# Designing a minibinder for protein-arginine-phosphatase

The target is a protein-arginine-phosphatase from Bacillales.

Target sequence: MILYRVLFVCTGNTCRSAMAEALFRHRLEQEGIKGIEIRSAGVAAIPGGSASEGAIKALAKRNIPGDTHVSKPLDENLVRSSDLILTMTGSHKKAVVHLFPFAMDRTFTLKEFVDDDPTADIYDPYGGDDTIYEACARELEEVLSRLLQKLREHADN

Starting binder sequence: NERLRRYPEALVQQARFIIAMMEVMEREGEGSPDARDDRRLLEEAMRRFAELLPLFLRELEEDRRRQ

Modelled complex:
Amino acid sequence: MILYRVLFVCTGNTCRSAMAEALFRHRLEQEGIKGIEIRSAGVAAIPGGSASEGAIKALAKRNIPGDTHVSKPLDENLVRSSDLILTMTGSHKKAVVHLFPFAMDRTFTLKEFVDDDPTADIYDPYGGDDTIYEACARELEEVLSRLLQKLREHADN
Amino acid sequence: NERLRRYPEALVQQARFIIAMMEVMEREGEGSPDARDDRRLLEEAMRRFAELLPLFLRELEEDRRRQ
């Protein structure tokens, strides 16, 4: 049974949000946590595309298959069906809230949600080499560990 | 054809995002601390729209040929 839905948002849904989805879903599985559904979307995604090669390689180093990712455009149905919307940057957050003002109270940047730092963004690895994608994956792992801690604190209360 | 349904929906959503970014940037002005990042995101969205439109037109031509 799905009790809570988290949506990660970036631009194309091939790099940051695809990696965030895969990494967080994997972490939840490792922790034996059920009832949380993880999805991702892009504000300018081409429907049906693959994750970028750099994202797939970074995930593969962690034994996470990334070649099954299918990019999705962000739409009203995804927004309405999500309990928490986590954008990679402040610019994404502003646009999402502008487009879907009814979701304002559940839309945050990922770093703002976990660290109360509204100016911190996840760096865009697009167009970079494998080192840049690996750095992005490491940053996401750190932030997602804090996300998990934050979500468990809410569930305990 | 699923692409003939999905591509125009995605193009509409991308256009809405582009307009939303333009409106946000107009409201906040060029002096905003976010202005450079907002502009970069708008330009990326515009490039992605320009990528998707030919894919849709190609699917539309293929569908017409099958009729």
């Amino acid at each position: 049974m799905i009790l809570y839905r988290v949506l990660f948002v970036c631009t194309g849904n091939t790099c940051r949000s695809a990696m965030a989805e895969a990494l967080f879903r994997h972490r939840l599985e490792q922790e034996g946590i059920k009832g949380i559904e993880i999805r991702s979307a892009g504000v300018a995604a081409i429907p049906g595309g693959s994750a970028s090669e750099g994202a797939i390689k970074a995930l593969a180093k962690r034994n996470i298959p990334g070649d099954t990712h299918v990019s999705k455009p962000l739409d009203e149905n995804l927004v309405r069906s999500s309990d928490l919307i986590l954008t990679m940057t402040g610019s994404h957050k502003k646009a999402v809230v502008h487009l879907f003002p009814f979701a304002m109270d559940r839309t945050f940047t990922l770093k703002e949600f976990v660290d109360d730092d509204p100016t911190a963004d996840i760096y865009d690895p697009y167009g970079g080499d494998d080192t840049i994608y690996e750095a992005c994956a490491r940053e996401l792992e750190e932030v997602l560990s804090r996300l998990l801690q934050k979500l468990r604190e809410h569930a305990d209360n | 054809n699923e692409r003939l349904r999905r591509y125009p929906e995605a193009l509409v959503q991308q256009a809405r995002f582009i307009i939303a970014m333009m409106e946000v940037m107009e409201r906040e002005g060029e002096g905003s601390p976010d202005a450079r990042d907002d502009r970069r995101l708008l330009e990326e969205a515009m490039r992605r729209f320009a990528e998707l439109l030919p894919l849709f037109l190609r699917e539309l031509e293929e569908d017409r040929r099958r009729q």

All structures and binding effects here are model predictions, and experiments could tell a different story.

## 1. What do Ala10Gly, Asp38Tyr and Arg48Asn do together?

This mutant is predicted to bind far worse, so the starting design remains the parent, the design to beat. In the binder's first helix, Gly10 nearly loses the target's Pro47. In the second, Tyr38 hydrogen-bonds to target Lys94 but gives up a salt bridge, while Asn48 leaves target Thr11 and Gly12 and bonds to the Ala44 backbone. This mutant alone cannot show which change matters most.

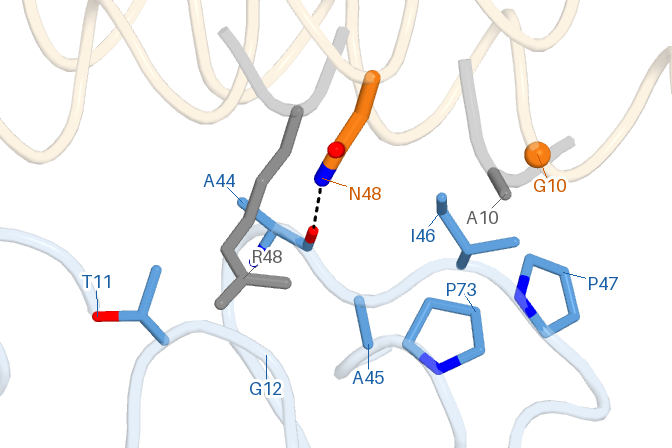
Arg48Asn and Ala10Gly near target Thr11, Gly12, Ala44 and Pro47, with old side chains gray, new ones orange and target residues blue. Throughout, dashed lines are the polar contacts of just the one model drawn; the description keeps to bonds found in a majority of the models.

## 2. How does the binder take Arg6His, Glu28Arg and Arg48Ile?

Predicted affinity decreases sharply, and the parent stays. His6 keeps its contact with target Pro47, but Arg28, in the first helix, puts a positive charge beside target Lys94 where glutamate formed a salt bridge. Ile48 also trades target Thr11 and Gly12 for Ile46. Charge repulsion is a plausible cost, though it is not tested separately.

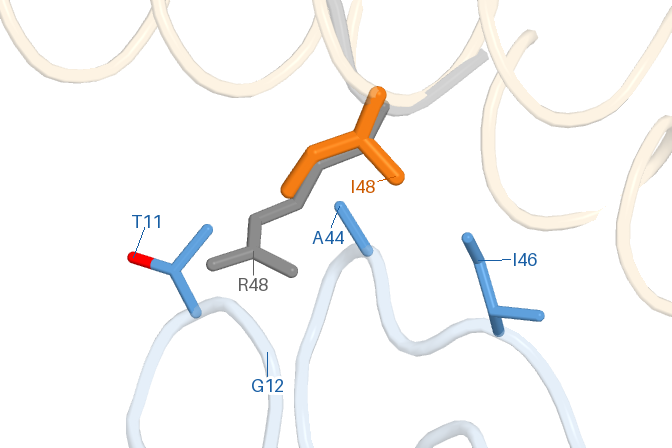
Arg48Ile with target Thr11, Gly12, Ala44 and Ile46.

## 3. What happens with Glu23Ser, Asp37His and Leu41Asn?

The combination is predicted to impair binding severely and is dropped. No reliable bound arrangement emerges, so only the old contacts offer clues. Glu23 hydrogen-bonds to target His98, Asp37 lies near target Asp121, and Leu41, in the second helix, nestles against target Thr11, Ser91 and His92. Replacing that leucine with a polar residue may remove an important anchor.

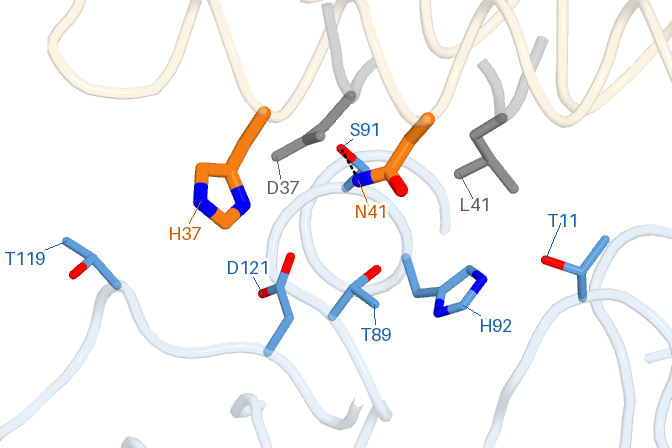
Leu41Asn and Asp37His with target Thr11, Ser91, His92 and Asp121.

## 4. What does Arg6Glu change?

Predicted affinity increases, and this mutant becomes the parent. Position 6, early in the first helix, rests against target Pro47 with either side chain, so the contacts do not explain the gain. One possibility is that glutamate steadies the binder, since negative charges generally suit the beginning of a helix.

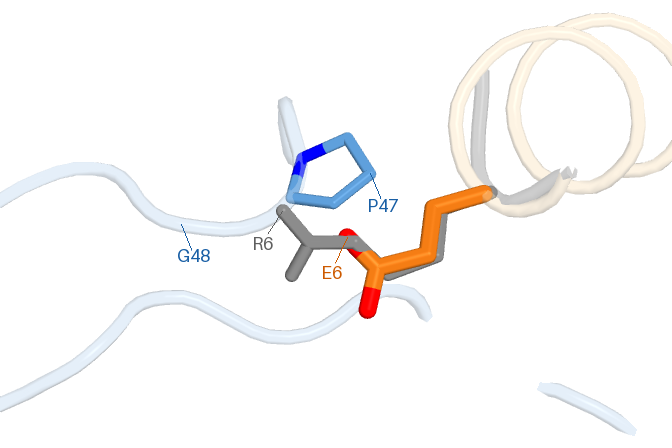
Arg6Glu beside target Pro47 and Gly48.

## 5. What comes of Tyr7Leu, Arg16Gln and Asp37Lys?

This mutant is predicted to bind worse and is set aside. Lys37 turns a like-charge pairing with target Asp121 into a salt bridge, and Leu7 still meets target Pro47. However, Gln16 only grazes target Leu99, where arginine lay snugly, and the binder's Leu52 loses Pro47. The lost packing may outweigh the new charge pair.

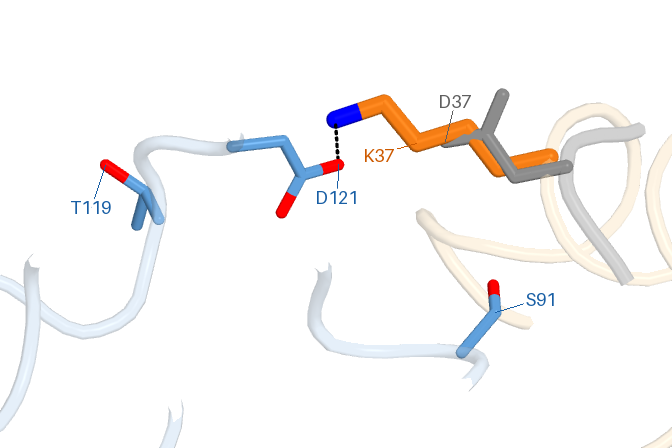
Asp37Lys with target Ser91, Thr119 and Asp121.

## 6. What is the effect of Asp34Tyr?

Predicted affinity is about the same, so the parent keeps its aspartate. Asp34, in the second helix, forms a salt bridge with target Lys94, whereas tyrosine just brushes Lys94 and Pro118. The bridge seems dispensable, perhaps because the binder's Glu28 and Asp38 also pair with that lysine.

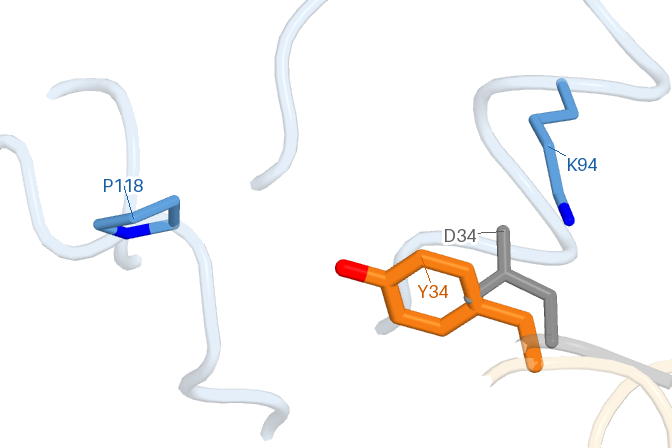
Asp34Tyr near target Lys94 and Pro118.

## 7. How do Phe17Ala, Asp38Met and Glu51Ala fare?

Together they are predicted to impair binding, and none is kept. The first helix's Phe17 covers a hydrophobic patch of target Val43, Ala95 and Leu99, which alanine can scarcely reach. Met38 lies against target Ser91 and Lys94 without the salt bridge, and Ala51 all but loses target Ile46. Removing the large aromatic ring is a likely cost, though the mutant does not isolate it.

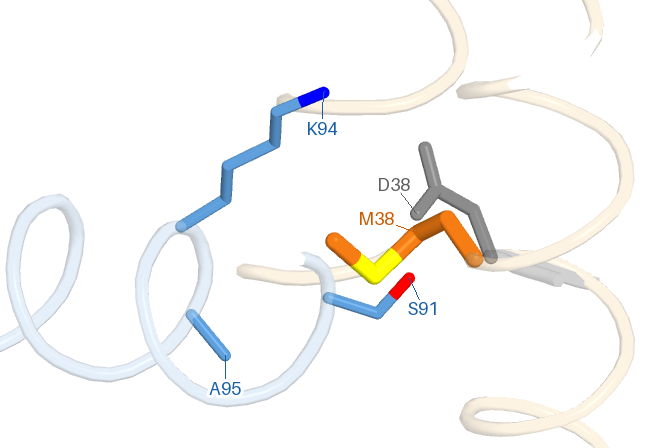
Asp38Met with target Ser91, Lys94 and Ala95.

## 8. What about Glu28Arg, Leu41Ser and Leu52Met?

Predicted affinity decreases steeply, and the parent is unchanged. There is no dependable model of the complex from which to read new contacts. The mutations reverse the charge facing target Lys94, shrink the leucine against target Thr11, Ser91 and His92, and alter the side chain on target Ile46 and Pro47. As in mutant 3, a polar residue at position 41 accompanies the loss of a clear binding mode, which hints that the leucine matters.

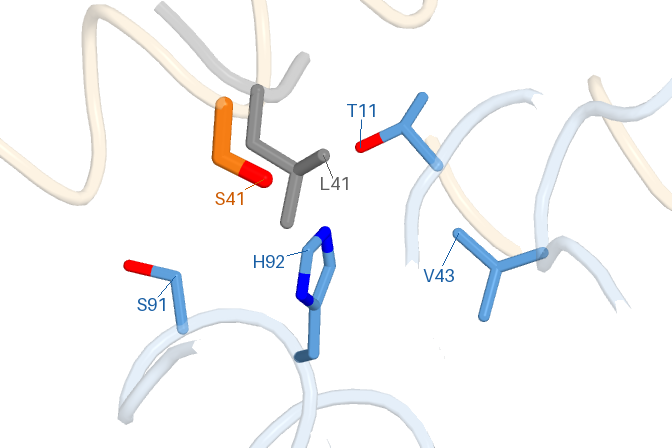
Leu41Ser with target Thr11, Val43, Ser91 and His92.

## 9. Does Met46Lys make a difference?

The mutation is predicted to leave binding essentially unchanged and is not adopted. Neither methionine nor lysine at this position in the binder's second helix makes lasting contact with the target, which probably explains why the added charge is tolerated.

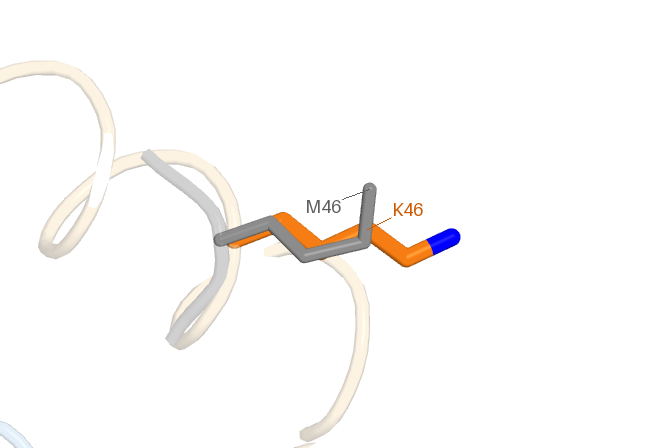
Met46Lys, with no target residue close enough to be drawn.

## 10. Where does Glu51Tyr lead?

The mutant is predicted to bind worse, so Glu51 stays. Both side chains lie against target Ile46, but with tyrosine, the binder's Arg48 loses target Gly12 and its Leu52 loses target Pro47. The bulky ring may nudge this end of the second helix out of position.

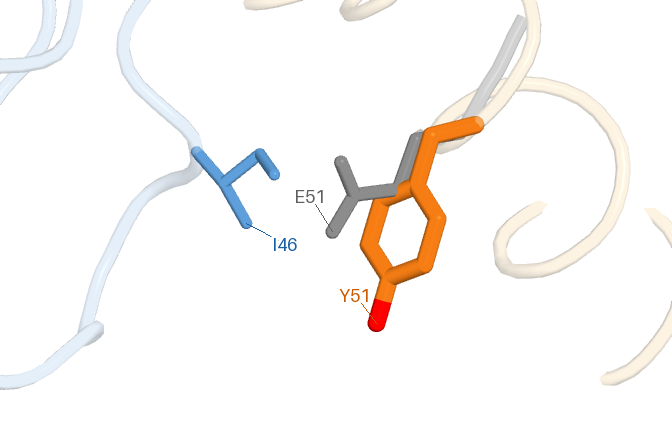
Glu51Tyr beside target Ile46.

## 11. What follows from Gln14Asp, Arg27Leu and Glu44Tyr?

A large decrease in predicted affinity rules this mutant out. Gln14, in the first helix, packs against target Ala44 and hydrogen-bonds to the backbone of Ala44 and Ala45, while the shorter Asp14 hardly reaches the loop. Leu27 loses a faint contact with target His98. Tyr44 removes a negative charge near target Asp124 and spreads over Thr11, Gly12 and Ala44, but the binder's Arg48 loses Gly12. Poor packing at position 14 or crowding by the tyrosine could be responsible.

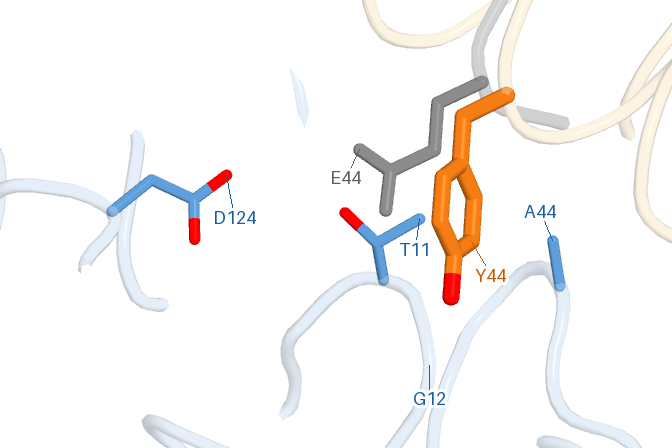
Glu44Tyr with target Thr11, Gly12, Ala44 and Asp124.

## 12. What does Arg27Ala do by itself?

Predicted affinity holds roughly steady, and the parent is retained. Arg27, late in the first helix, only skims target His98, and alanine makes no stable contact. The arginine appears to contribute little, which points to the other two mutations in mutant 11.

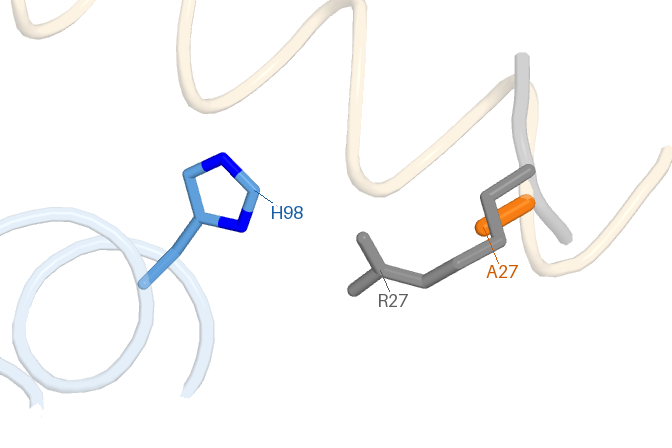
Arg27Ala near target His98.

## 13. And Ala10Gly by itself?

This single mutation is predicted to impair binding greatly and is discarded. Alanine's methyl group sits against target Pro47 and Pro73, while glycine keeps only a trace of the Pro47 contact. Along the same helix, Tyr7 loses target Pro47, Gln14 loses its bond to Ala45, and Phe17 loses Leu99. Glycine probably both leaves a gap and loosens the helix, which could account for much of mutant 1's decline.

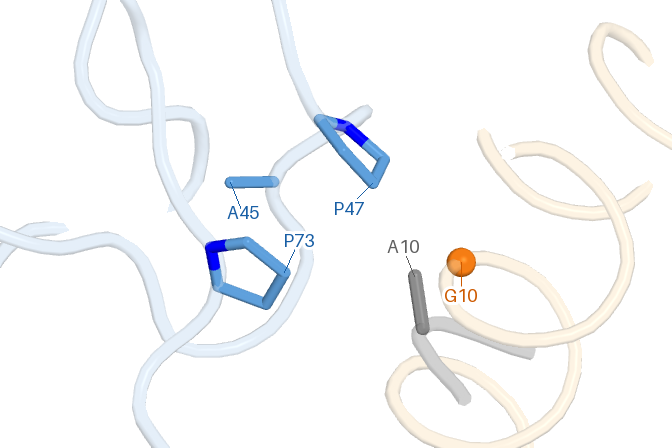
Ala10Gly with target Ala45, Pro47 and Pro73.

## 14. How do Glu30Pro, Arg48Asn and Glu51Ala combine?

The mutant is predicted to bind about as well as the parent, which stays in place. Position 30, in the loop between the binder's helices, has no steady target contact either way. Asn48 gives up target Gly12 but packs against Ala44 and hydrogen-bonds to its backbone, perhaps a fair exchange. Ala51 keeps little contact with target Ile46. Neither long side chain looks essential, at least in this combination.

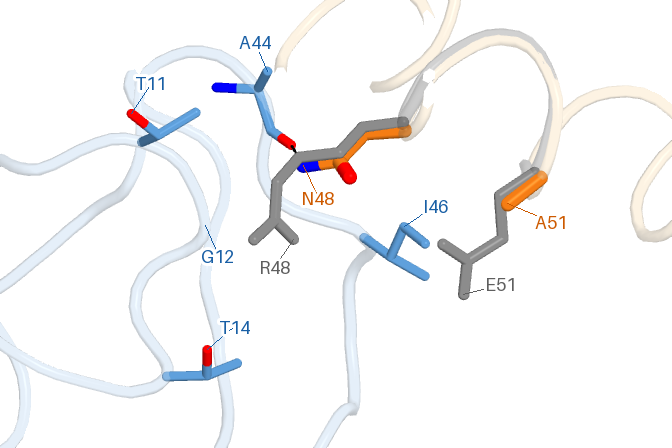
Arg48Asn and Glu51Ala with target Gly12, Ala44 and Ile46.

## 15. What is the result of Gln14Ile, Met22Gln and Val24Ile?

These first-helix mutations are predicted to improve binding, and all three pass into the new parent. Ile14 gives up the backbone hydrogen bonds but still packs against target Ala44. The slightly larger Ile24 meets target Lys94 and His98, as valine did, and position 22 remains off the interface. Nearby, the binder's Glu23 gains packing on His98, although Met21 loses target Ala95 and Leu52 loses Pro47. A closer hydrophobic fit may be the reason, but no single mutation can take the credit.

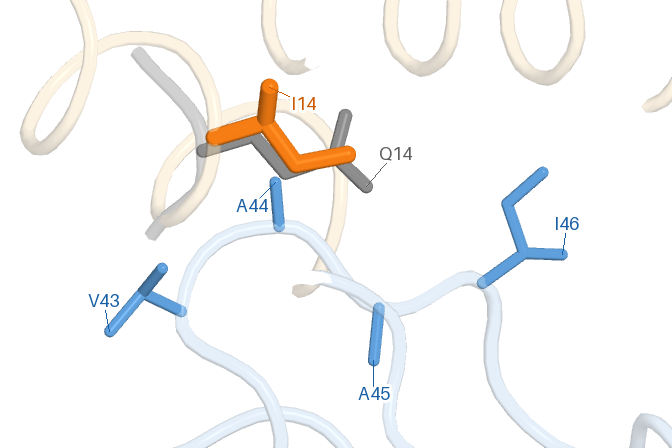
Gln14Ile with target Val43, Ala44, Ala45 and Ile46.

## 16. What does Asp38Met do alone?

Predicted affinity barely moves, and the parent keeps Asp38. Methionine loses the hydrogen bond to target Ser91 and the salt bridge to Lys94, and a few packing contacts elsewhere slip. The binder's Asp37 picks up a hydrogen bond to Ser91, which may compensate. With Glu51Ala also tolerated in mutant 14, Phe17Ala becomes the likeliest cause of mutant 7's decline.

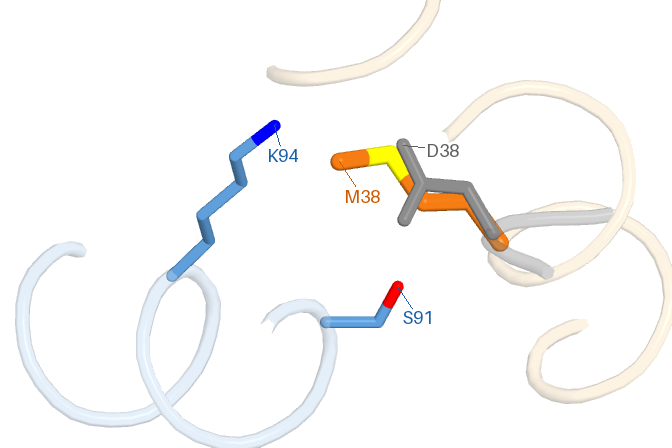
Asp38Met beside target Ser91 and Lys94.

## What does this target want from a binder?

The best design is mutant 15, which carries Arg6Glu, Gln14Ile, Met22Gln and Val24Ile and is predicted to bind far better than the starting design.

Final binder sequence: NERLREYPEALVQIARFIIAMQEIMEREGEGSPDARDDRRLLEEAMRRFAELLPLFLRELEEDRRRQ

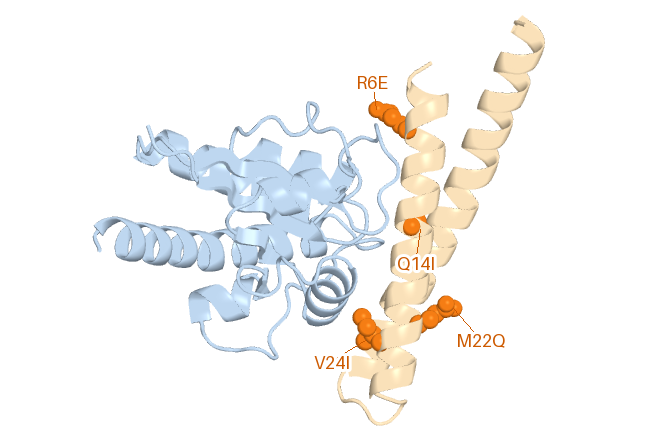
The final complex, with the target pale blue, the binder pale orange and side chains that differ from the start shown as orange spheres.

The predictions favor close, mostly hydrophobic packing. The clearest preference is for alanine over glycine at binder position 10, against target Pro47. Evidence from combined mutations supports a large hydrophobic residue at 17, over target Val43, Ala95 and Leu99, and leucine at 41, against target Thr11, Ser91 and His92. Isoleucines at 14 and 24, facing target Ala44 and the Lys94 and His98 pair respectively, are favored as a set with Gln22.

Among the charges, the models prefer glutamate to arginine at binder position 6 and appear to favor keeping Glu28 opposite target Lys94. The salt bridge from either Asp34 or Asp38 can go at little predicted cost, and positions 27 and 46 tolerate the changes tried.

The predictions argue against Gly10 and Tyr51 most directly. Less certainly, they also disfavor Asp14, Ala17, Arg28, Tyr44 and small polar residues at position 41.